The target is a nucleotidyltransferase substrate binding protein-like protein from Bacillota.

Target sequence: MVDAGVVQQKLQQLERYLRQLEKHKNAKALELEQDLDLAWIVEHGLQLSIQVVLDIGTHILAEEGITVDEYSDIFGELAKLGVLPEKFARDISGMAGFRNILVHEYGKVDMEKVADIMKNHLDDFRQFARYVIKYIGWSF

Starting nanobody, numbered sequentially along the chain: QLQLVESGGGLVQAGGSLRLSCTASGSSFRMGWFRQGPGKEREFVAYINVRSGRTYYADSVKGRFTISRDNAKNTLYLQMNSLKSEDTAVYYCAADSPDSPDETVWGKGTRVTVSS

Here is the predicted structure of the unmutated complex.
């Protein structure tokens, strides 16, 4: 059975990261390109936030007896279990790929993409959290 | 629209057995049983993951209750053995479905009374 305490702890951590990211919600791509401190805060905050989502997803799948070969498969498997709506899972499926760019591809991060995520997609993390809270709430 | 219809509730002596059924009118990802005893909050009893077939039980019913599902009939069962007076409750079938993915669908409930 999913350990709700572990999941809740990770969701609290995610919310702390999101609060910091929201301070910079309106940062433009040019600002991110020209201000290394700002770029570092935003990139690292996004990386940490995505990792929490992937860790929670992996934990849920493992407790259901499901292993995935790649992080990109996590969201589809969560949809098959009914943890996430299918459309939402497809909409956020690029998170794993973007996280890999943030971690491994120095100098190749697209600041227009970062700015778009900051302005338009931070709520995706909160929506993910809401679906997870609903899912784990059955066993309390 | 997914609809859930419970049946099988009734009066039973302590130590006895009863089998609840829940028929679903549509597809679901997860199905389970909750119960609400007199003066108590609704509590989890058991669920089954439709895809994997894995089952999960509240500690209070482990070893006494068995959840199962007949995929062909789209019907969920709860076999309740070694019933105790504290098992007296209204039992609700619950499901997560593609049609209402952000909310749980509930049945109307079936009453189980365990007499001492």
């Amino acid at each position: 059975m999913v350990d709700a305490g572990v999941v809740q702890q990770k969701l609290q951590q995610l919310e702390r990261y999101l609060r910091q990211l929201e301070k910079h919600k309106n940062a433009k791509a040019l600002e991110l390109e020209q201000d290394l401190d700002l770029a570092w805060i935003v990139e690292h905050g996004l990386q940490l936030s995505i990792q929490v989502v992937l860790d929670i997803g992996t934990h849920i799948l493992a407790e259901e007896g499901i292993t995935v070969d790649e992080y990109s498969d996590i969201f589809g498997e969560l949809a098959k279990l009914g943890v996430l709506p299918e459309k939402f899972a497809r909409d956020i499926s690029g998170m794993a790929g973007f996280r890999n760019i943030l971690v491994h591809e120095y100098g190749k991060v697209d600041m227009e993409k970062v700015a778009d995520i900051m302005k338009n997609h931070l709520d995706d993390f909160r929506q993910f959290a809401r679906y997870v809270i609903k899912y784990i709430g059955w066993s309390f | 629209q997914l609809q859930l219809v419970e049946s099988g509730g009734g009066l039973v002596q302590a130590g006895g057995s009863l089998r609840l059924s829940c028929t679903a009118s549509g597809s679901s990802f997860r199905m389970g049983w909750f119960r609400q005893g007199p003066g108590k909050e609704r509590e989890f009893v058991a669920y089954i993951n439709v895809r994997s077939g894995r089952t999960y039980y509240a500690d209070s019913v482990k070893g006494r209750f068995t959840i199962s599902r007949d995929n062909a009939k789209n019907t969920l069962y709860l076999q309740m053995n070694s019933l105790k007076s504290e098992d007296t409750a209204v039992y609700y079938c619950a499901a997560d479905s593609p049609d209402s993915p952000d909310e749980t669908v509930w049945g109307k409930g079936t009453r189980v009374t365990v007499s001492s």

All structures and binding outcomes described here are computed predictions, and none has been measured.

The first trial, D96L, is predicted to bind far worse than the starting design. Binder Asp96 forms a salt bridge with target Lys134 and lies against target Trp138, whereas the leucine variant cannot be placed reliably. A larger, wholly nonpolar side chain may fit poorly beside the lysine's charge.

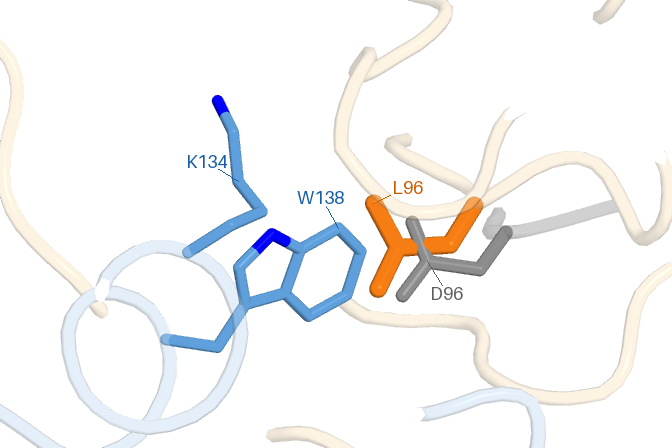
D96L is shown with the old side chain in gray, the new one in orange, and target Lys134 and Trp138 in blue. These views use one predicted model apiece and draw its polar contacts as dashes; the text counts only contacts that most of the models share.

R30W is also predicted to be severely damaging. Binder Arg30 hydrogen-bonds to the backbone of target Tyr135 and rests against Tyr135 and Trp138. With tryptophan, no dependable binding mode emerges, perhaps because a rigid ring cannot reproduce arginine's flexible reach to the backbone.

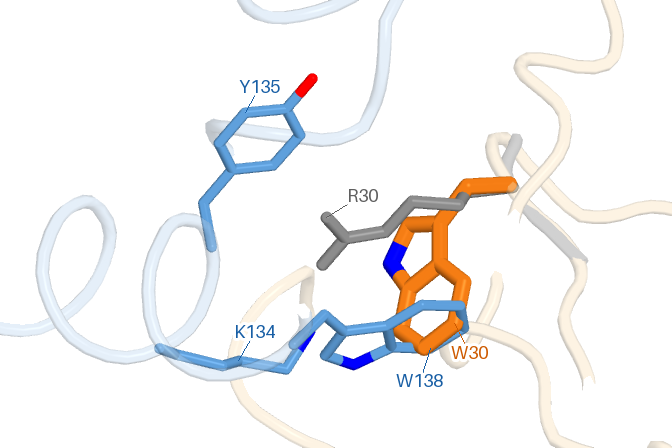
R30W is superimposed on the earlier design's pose beside target Lys134, Tyr135 and Trp138.

With F29H/R30V, the modelled interface deteriorates sharply. Before mutation, binder Phe29 covers target Lys80, Leu81 and Gly82; afterwards, the complex is uncertain. Histidine is more polar than phenylalanine, and valine cannot supply the side-chain hydrogen bond of binder Arg30, so either change could be responsible.

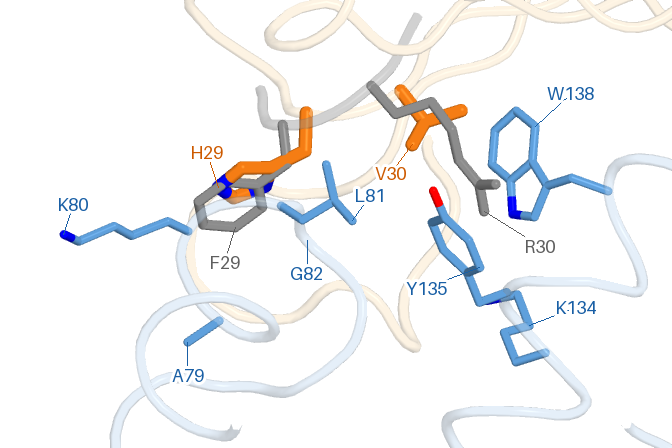
F29H/R30V is shown with target Ala79 to Gly82, Lys134, Tyr135 and Trp138.

R54F is predicted to bind much worse. Binder Arg54 hydrogen-bonds to the backbone of target Glu63 and leans on Glu64. The variant has no well-defined placement, plausibly because phenylalanine offers this acidic patch neither a hydrogen-bond donor nor a positive charge.

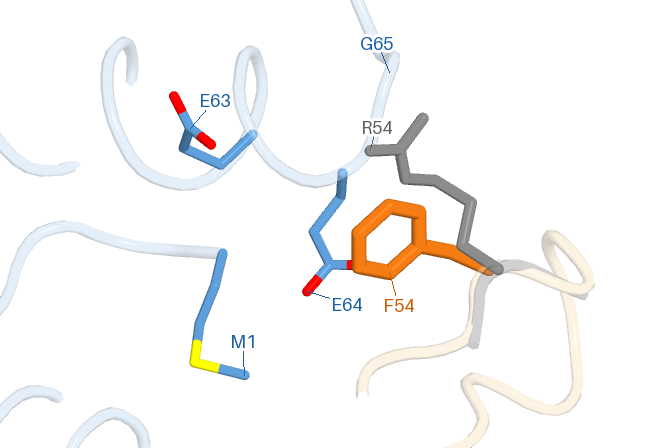
R54F is overlaid on the earlier design's pose near target Met1, Glu63, Glu64 and Gly65.

The pair N49H/R51Y is predicted to be highly damaging. Binder Asn49 only grazes target Glu64, Leu81 and Tyr135, while binder Arg51 forms a salt bridge with target Glu77 and lies against the like-charged Lys80. The mutations enlarge one side chain and remove the other's charge, but the resulting complex is too uncertain to assign a cause.

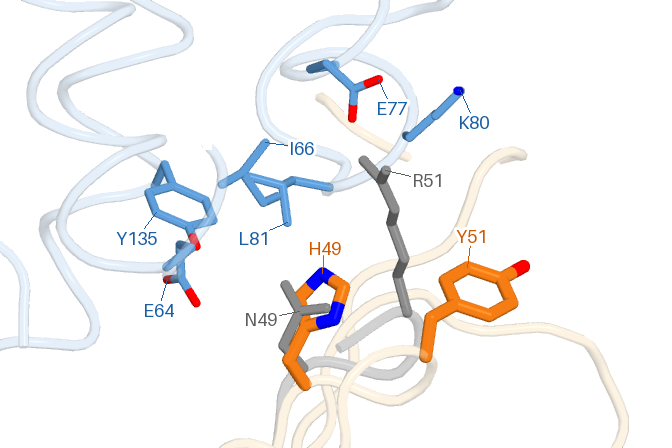
N49H/R51Y appears among target Glu64, Ile66, Glu77, Lys80, Leu81 and Tyr135.

F29V is predicted to bind better and replaces the starting design as the incumbent. Where phenylalanine spans target Lys80 to Gly82, valine contacts only Gly82. Elsewhere, hydrogen bonds appear between binder Asn49 and the target Leu81 backbone and between binder Thr104 and target Lys134, although binder Phe44 loses target Met1. The smaller side chain may let the surrounding surfaces settle together more favorably.

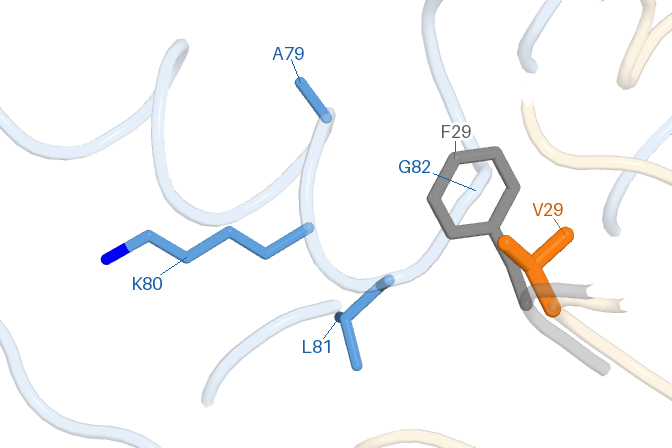
F29V is shown beside target Ala79, Lys80, Leu81 and Gly82.

R51Y alone, added to this incumbent, is predicted to bind far worse. Binder Arg51 pairs with target Glu77 and contacts Lys80 and Leu81, while the tyrosine variant finds no convincing orientation. Losing the salt bridge may, in this background, outweigh any relief of repulsion from target Lys80.

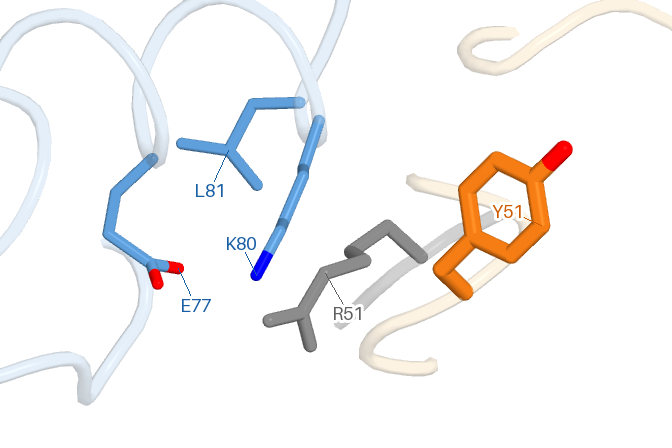
R51Y is superimposed on the earlier design's pose with target Glu77, Lys80 and Leu81.

With R51Y/D96T, the modelled interface improves, and both mutations join F29V in the incumbent. Binder Tyr51 replaces the salt bridge to target Glu77 with a hydrogen bond and nestles against Ile66, Glu77, Lys80 and Leu81, without placing a positive charge by the lysine. Binder Thr96 retains contact with target Trp138 but gives up the salt bridge to Lys134. Binder Pro101 gains target Leu84 while losing its backbone hydrogen bond to Lys134, binder Asp102 now meets that lysine, and binder Phe44 leaves target Trp138.

Comparison with the preceding trial shows that D96T is predicted to help when Tyr51 is present. Threonine is not tested alongside Arg51, so it is unclear whether the two mutations need each other.

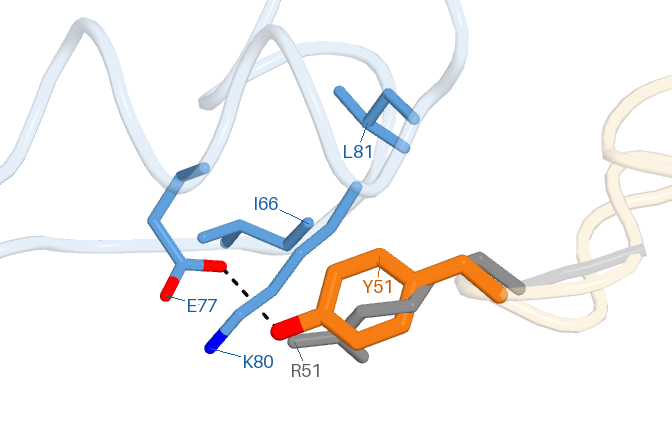
The R51Y mutation of R51Y/D96T is shown with target Ile66, Glu77, Lys80 and Leu81.

G32R is predicted to be strongly damaging. Binder Gly32 makes only glancing contact with target Trp138, and the arginine variant cannot be positioned with confidence. Other binder side chains already surround that tryptophan, probably leaving little room for a long, charged addition.

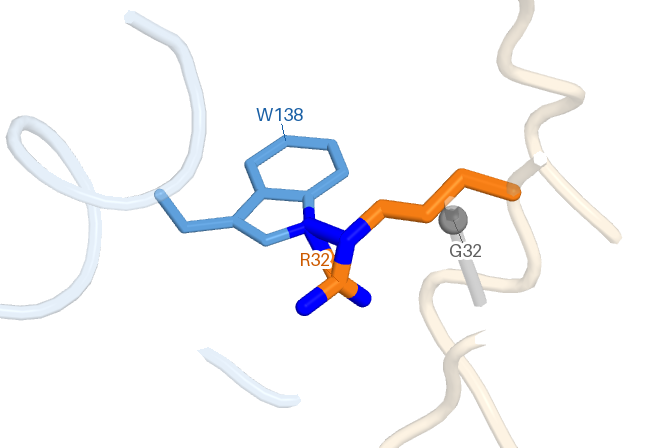
G32R is shown next to target Trp138.

Y51E makes the modelled interface deteriorate markedly. The packing of binder Tyr51 and its hydrogen bond to target Glu77 give way to a marginal contact with target Lys80. Binder Arg30 also loses its hydrogen bond to the target Tyr135 backbone. Glutamate lacks the ring's broad surface and is probably repelled by Glu77.

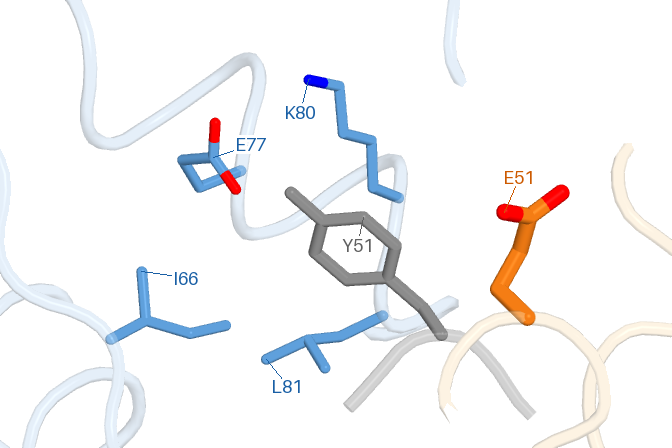
Y51E is drawn with target Ile66, Glu77, Lys80 and Leu81.

Y51W/P101N is predicted to bind far worse than the incumbent. It replaces both the binder tyrosine that bonds to target Glu77 and the binder proline that sits on target Gly82, Leu84 and Pro85, leaving no trustworthy model of the complex. Tryptophan may be too large, or asparagine too polar and flexible; the trial cannot separate these effects.

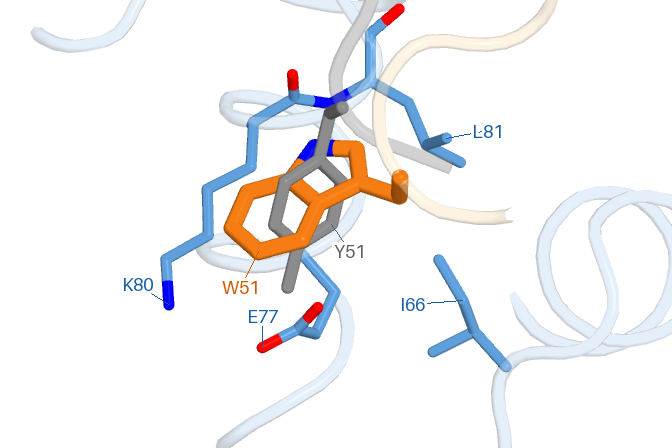
Y51W is overlaid on the earlier design's pose beside target Ile66, Glu77, Lys80 and Leu81.

V29W is predicted to be very damaging. In the incumbent, binder Val29 touches target Leu81 and Gly82, whereas tryptophan reaches Ala79, Lys80 and Gly82. Binder Pro101 gains target Val83, but binder Tyr51 no longer packs against target Glu77. Together with F29V, this suggests that a bulky ring here disturbs neighboring interactions even while covering more of the target.

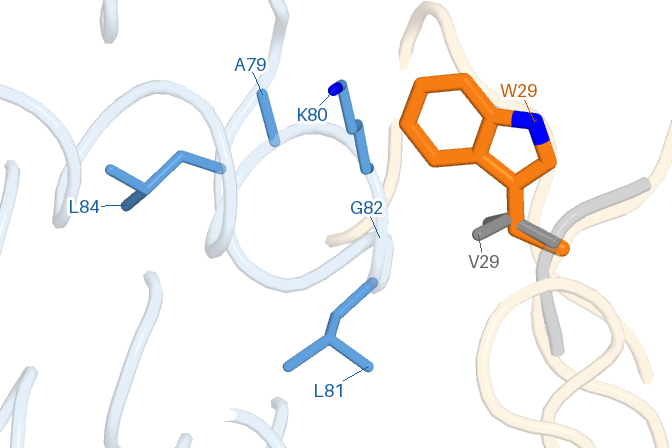
V29W appears with target Ala79 to Gly82 and Leu84.

T104D is predicted to be tolerated, with essentially no change, and is not carried forward. Like threonine, binder Asp104 contacts and hydrogen-bonds to target Trp138, and it adds a salt bridge to Lys134. Meanwhile, binder Tyr56 loses its hydrogen bond to target Glu64. That loss, or the cost of stripping water from a carboxylate, may offset the new ion pair.

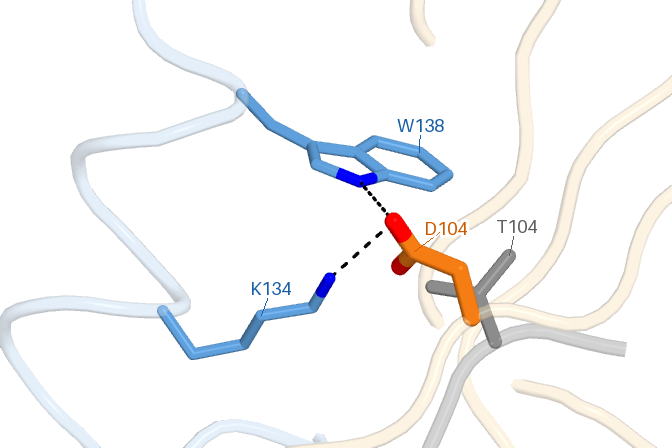
T104D is shown beside target Lys134 and Trp138.

M31F is predicted to be advantageous and enters the incumbent. Methionine and phenylalanine both merely brush target Trp138, so direct contacts do not explain the gain. Binder Arg30 now reaches target Gly82 in place of binder Val29 and Pro101, and binder Tyr47 and Asn49 close against target Glu64 as binder Tyr56 loses its hydrogen bond there. The ring may act indirectly, by adjusting the nanobody's internal packing.

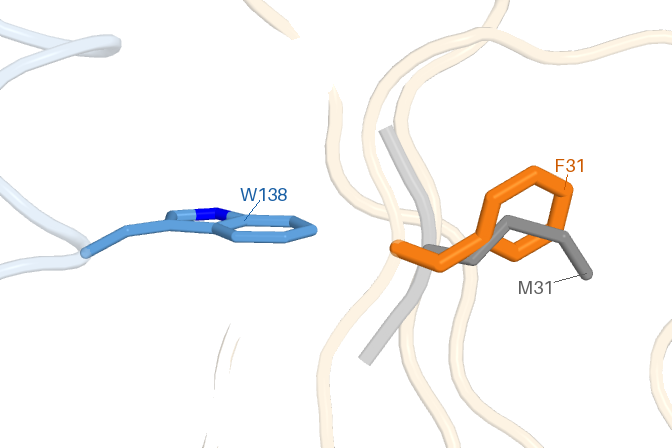
M31F is drawn with target Trp138.

D102R is predicted to bind much worse. Binder Asp102 rests against target Tyr131 and Lys134, whereas arginine makes no persistent contact with the target. Binder Asn49 also withdraws from target Glu64. Repulsion from Lys134 is a plausible consequence of reversing the charge.

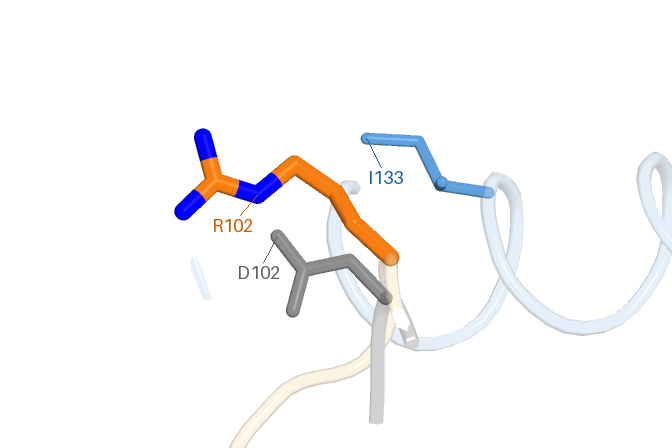
D102R is shown near target Ile133, with the earlier binder superimposed on the new pose.

Under R30G/Y56R, the modelled interface deteriorates greatly. Glycine removes the packing of binder Arg30 and its hydrogen bond to target Tyr135, leaving only a faint contact with Trp138. Binder Arg56 still touches target Met1 but lacks tyrosine's hydrogen bond to its backbone, instead contacting target Ser139 and forming a salt bridge with Glu64. Binder Tyr47 and Asn49 lose their hold on that glutamate. Renewed contacts from binder Val29 to target Gly82 and from binder Thr104 to target Lys134 do not compensate. Harm from losing Arg30 would agree with R30W, but Y56R may also contribute.

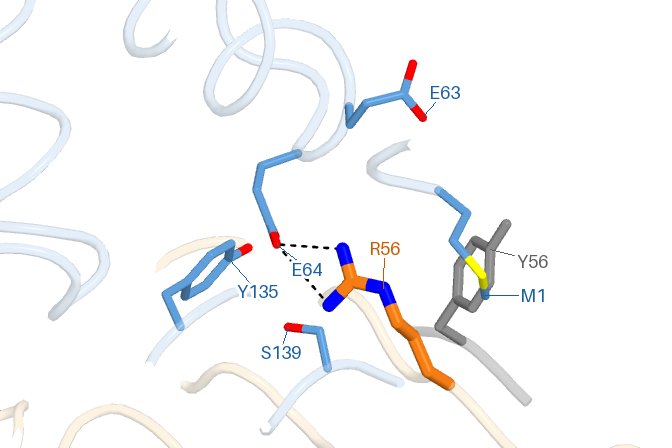
Y56R is shown with target Met1, Glu63, Glu64, Tyr135 and Ser139.

The best design of the series carries F29V/M31F/R51Y/D96T. It is predicted to bind far better than the starting nanobody, and its interface is modelled with confidence.

Final sequence: QLQLVESGGGLVQAGGSLRLSCTASGSSVRFGWFRQGPGKEREFVAYINVYSGRTYYADSVKGRFTISRDNAKNTLYLQMNSLKSEDTAVYYCAATSPDSPDETVWGKGTRVTVSS

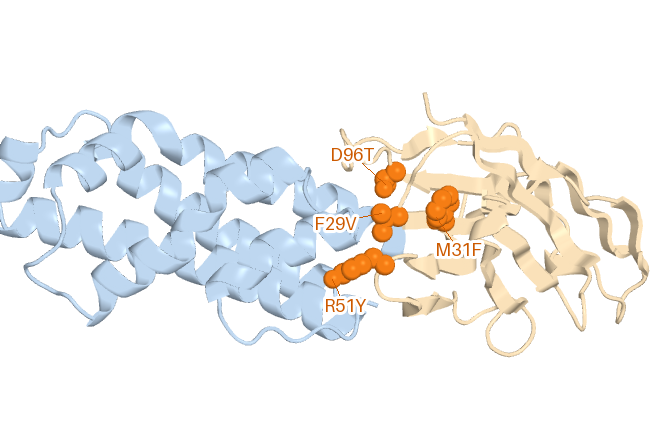
The whole final complex is shown with the target in pale blue, the binder in pale orange, and side chains that differ from the start as orange spheres.

The predictions favor a binder that surrounds target Trp138 with aromatic residues, Phe34 and Tyr47, and compact ones, Ala94, Thr96 and Thr104. Binder position 104 hydrogen-bonds to the tryptophan as either threonine or aspartate. Binder Arg30 completes this group and reaches the target Tyr135 backbone, and every tested variant lacking it is predicted to bind far worse. At binder position 31, phenylalanine is preferred to methionine despite scarcely meeting the target.

Along target Glu77 to Pro85, the favored binder presents a small hydrophobic Val29, a hydrogen-bonding Asn49, the nonpolar ring of Pro101, and Tyr51, provided that Thr96 accompanies it. Binder Asp102 suits the neighborhood of target Lys134. Target Glu63 and Glu64 are met by hydrogen-bond donors, binder Tyr47, Ser52 and Arg54, while the rings of binder Phe44 and Tyr56 cover target Met1.

On the binder, the predictions disfavor bulky rings at 29 and 30, arginine at 32 or 102, glutamate at 51, phenylalanine at 54 and leucine at 96. An added salt bridge does not by itself ensure better predicted binding, and a mutation that is damaging alone can still belong to a favored combination.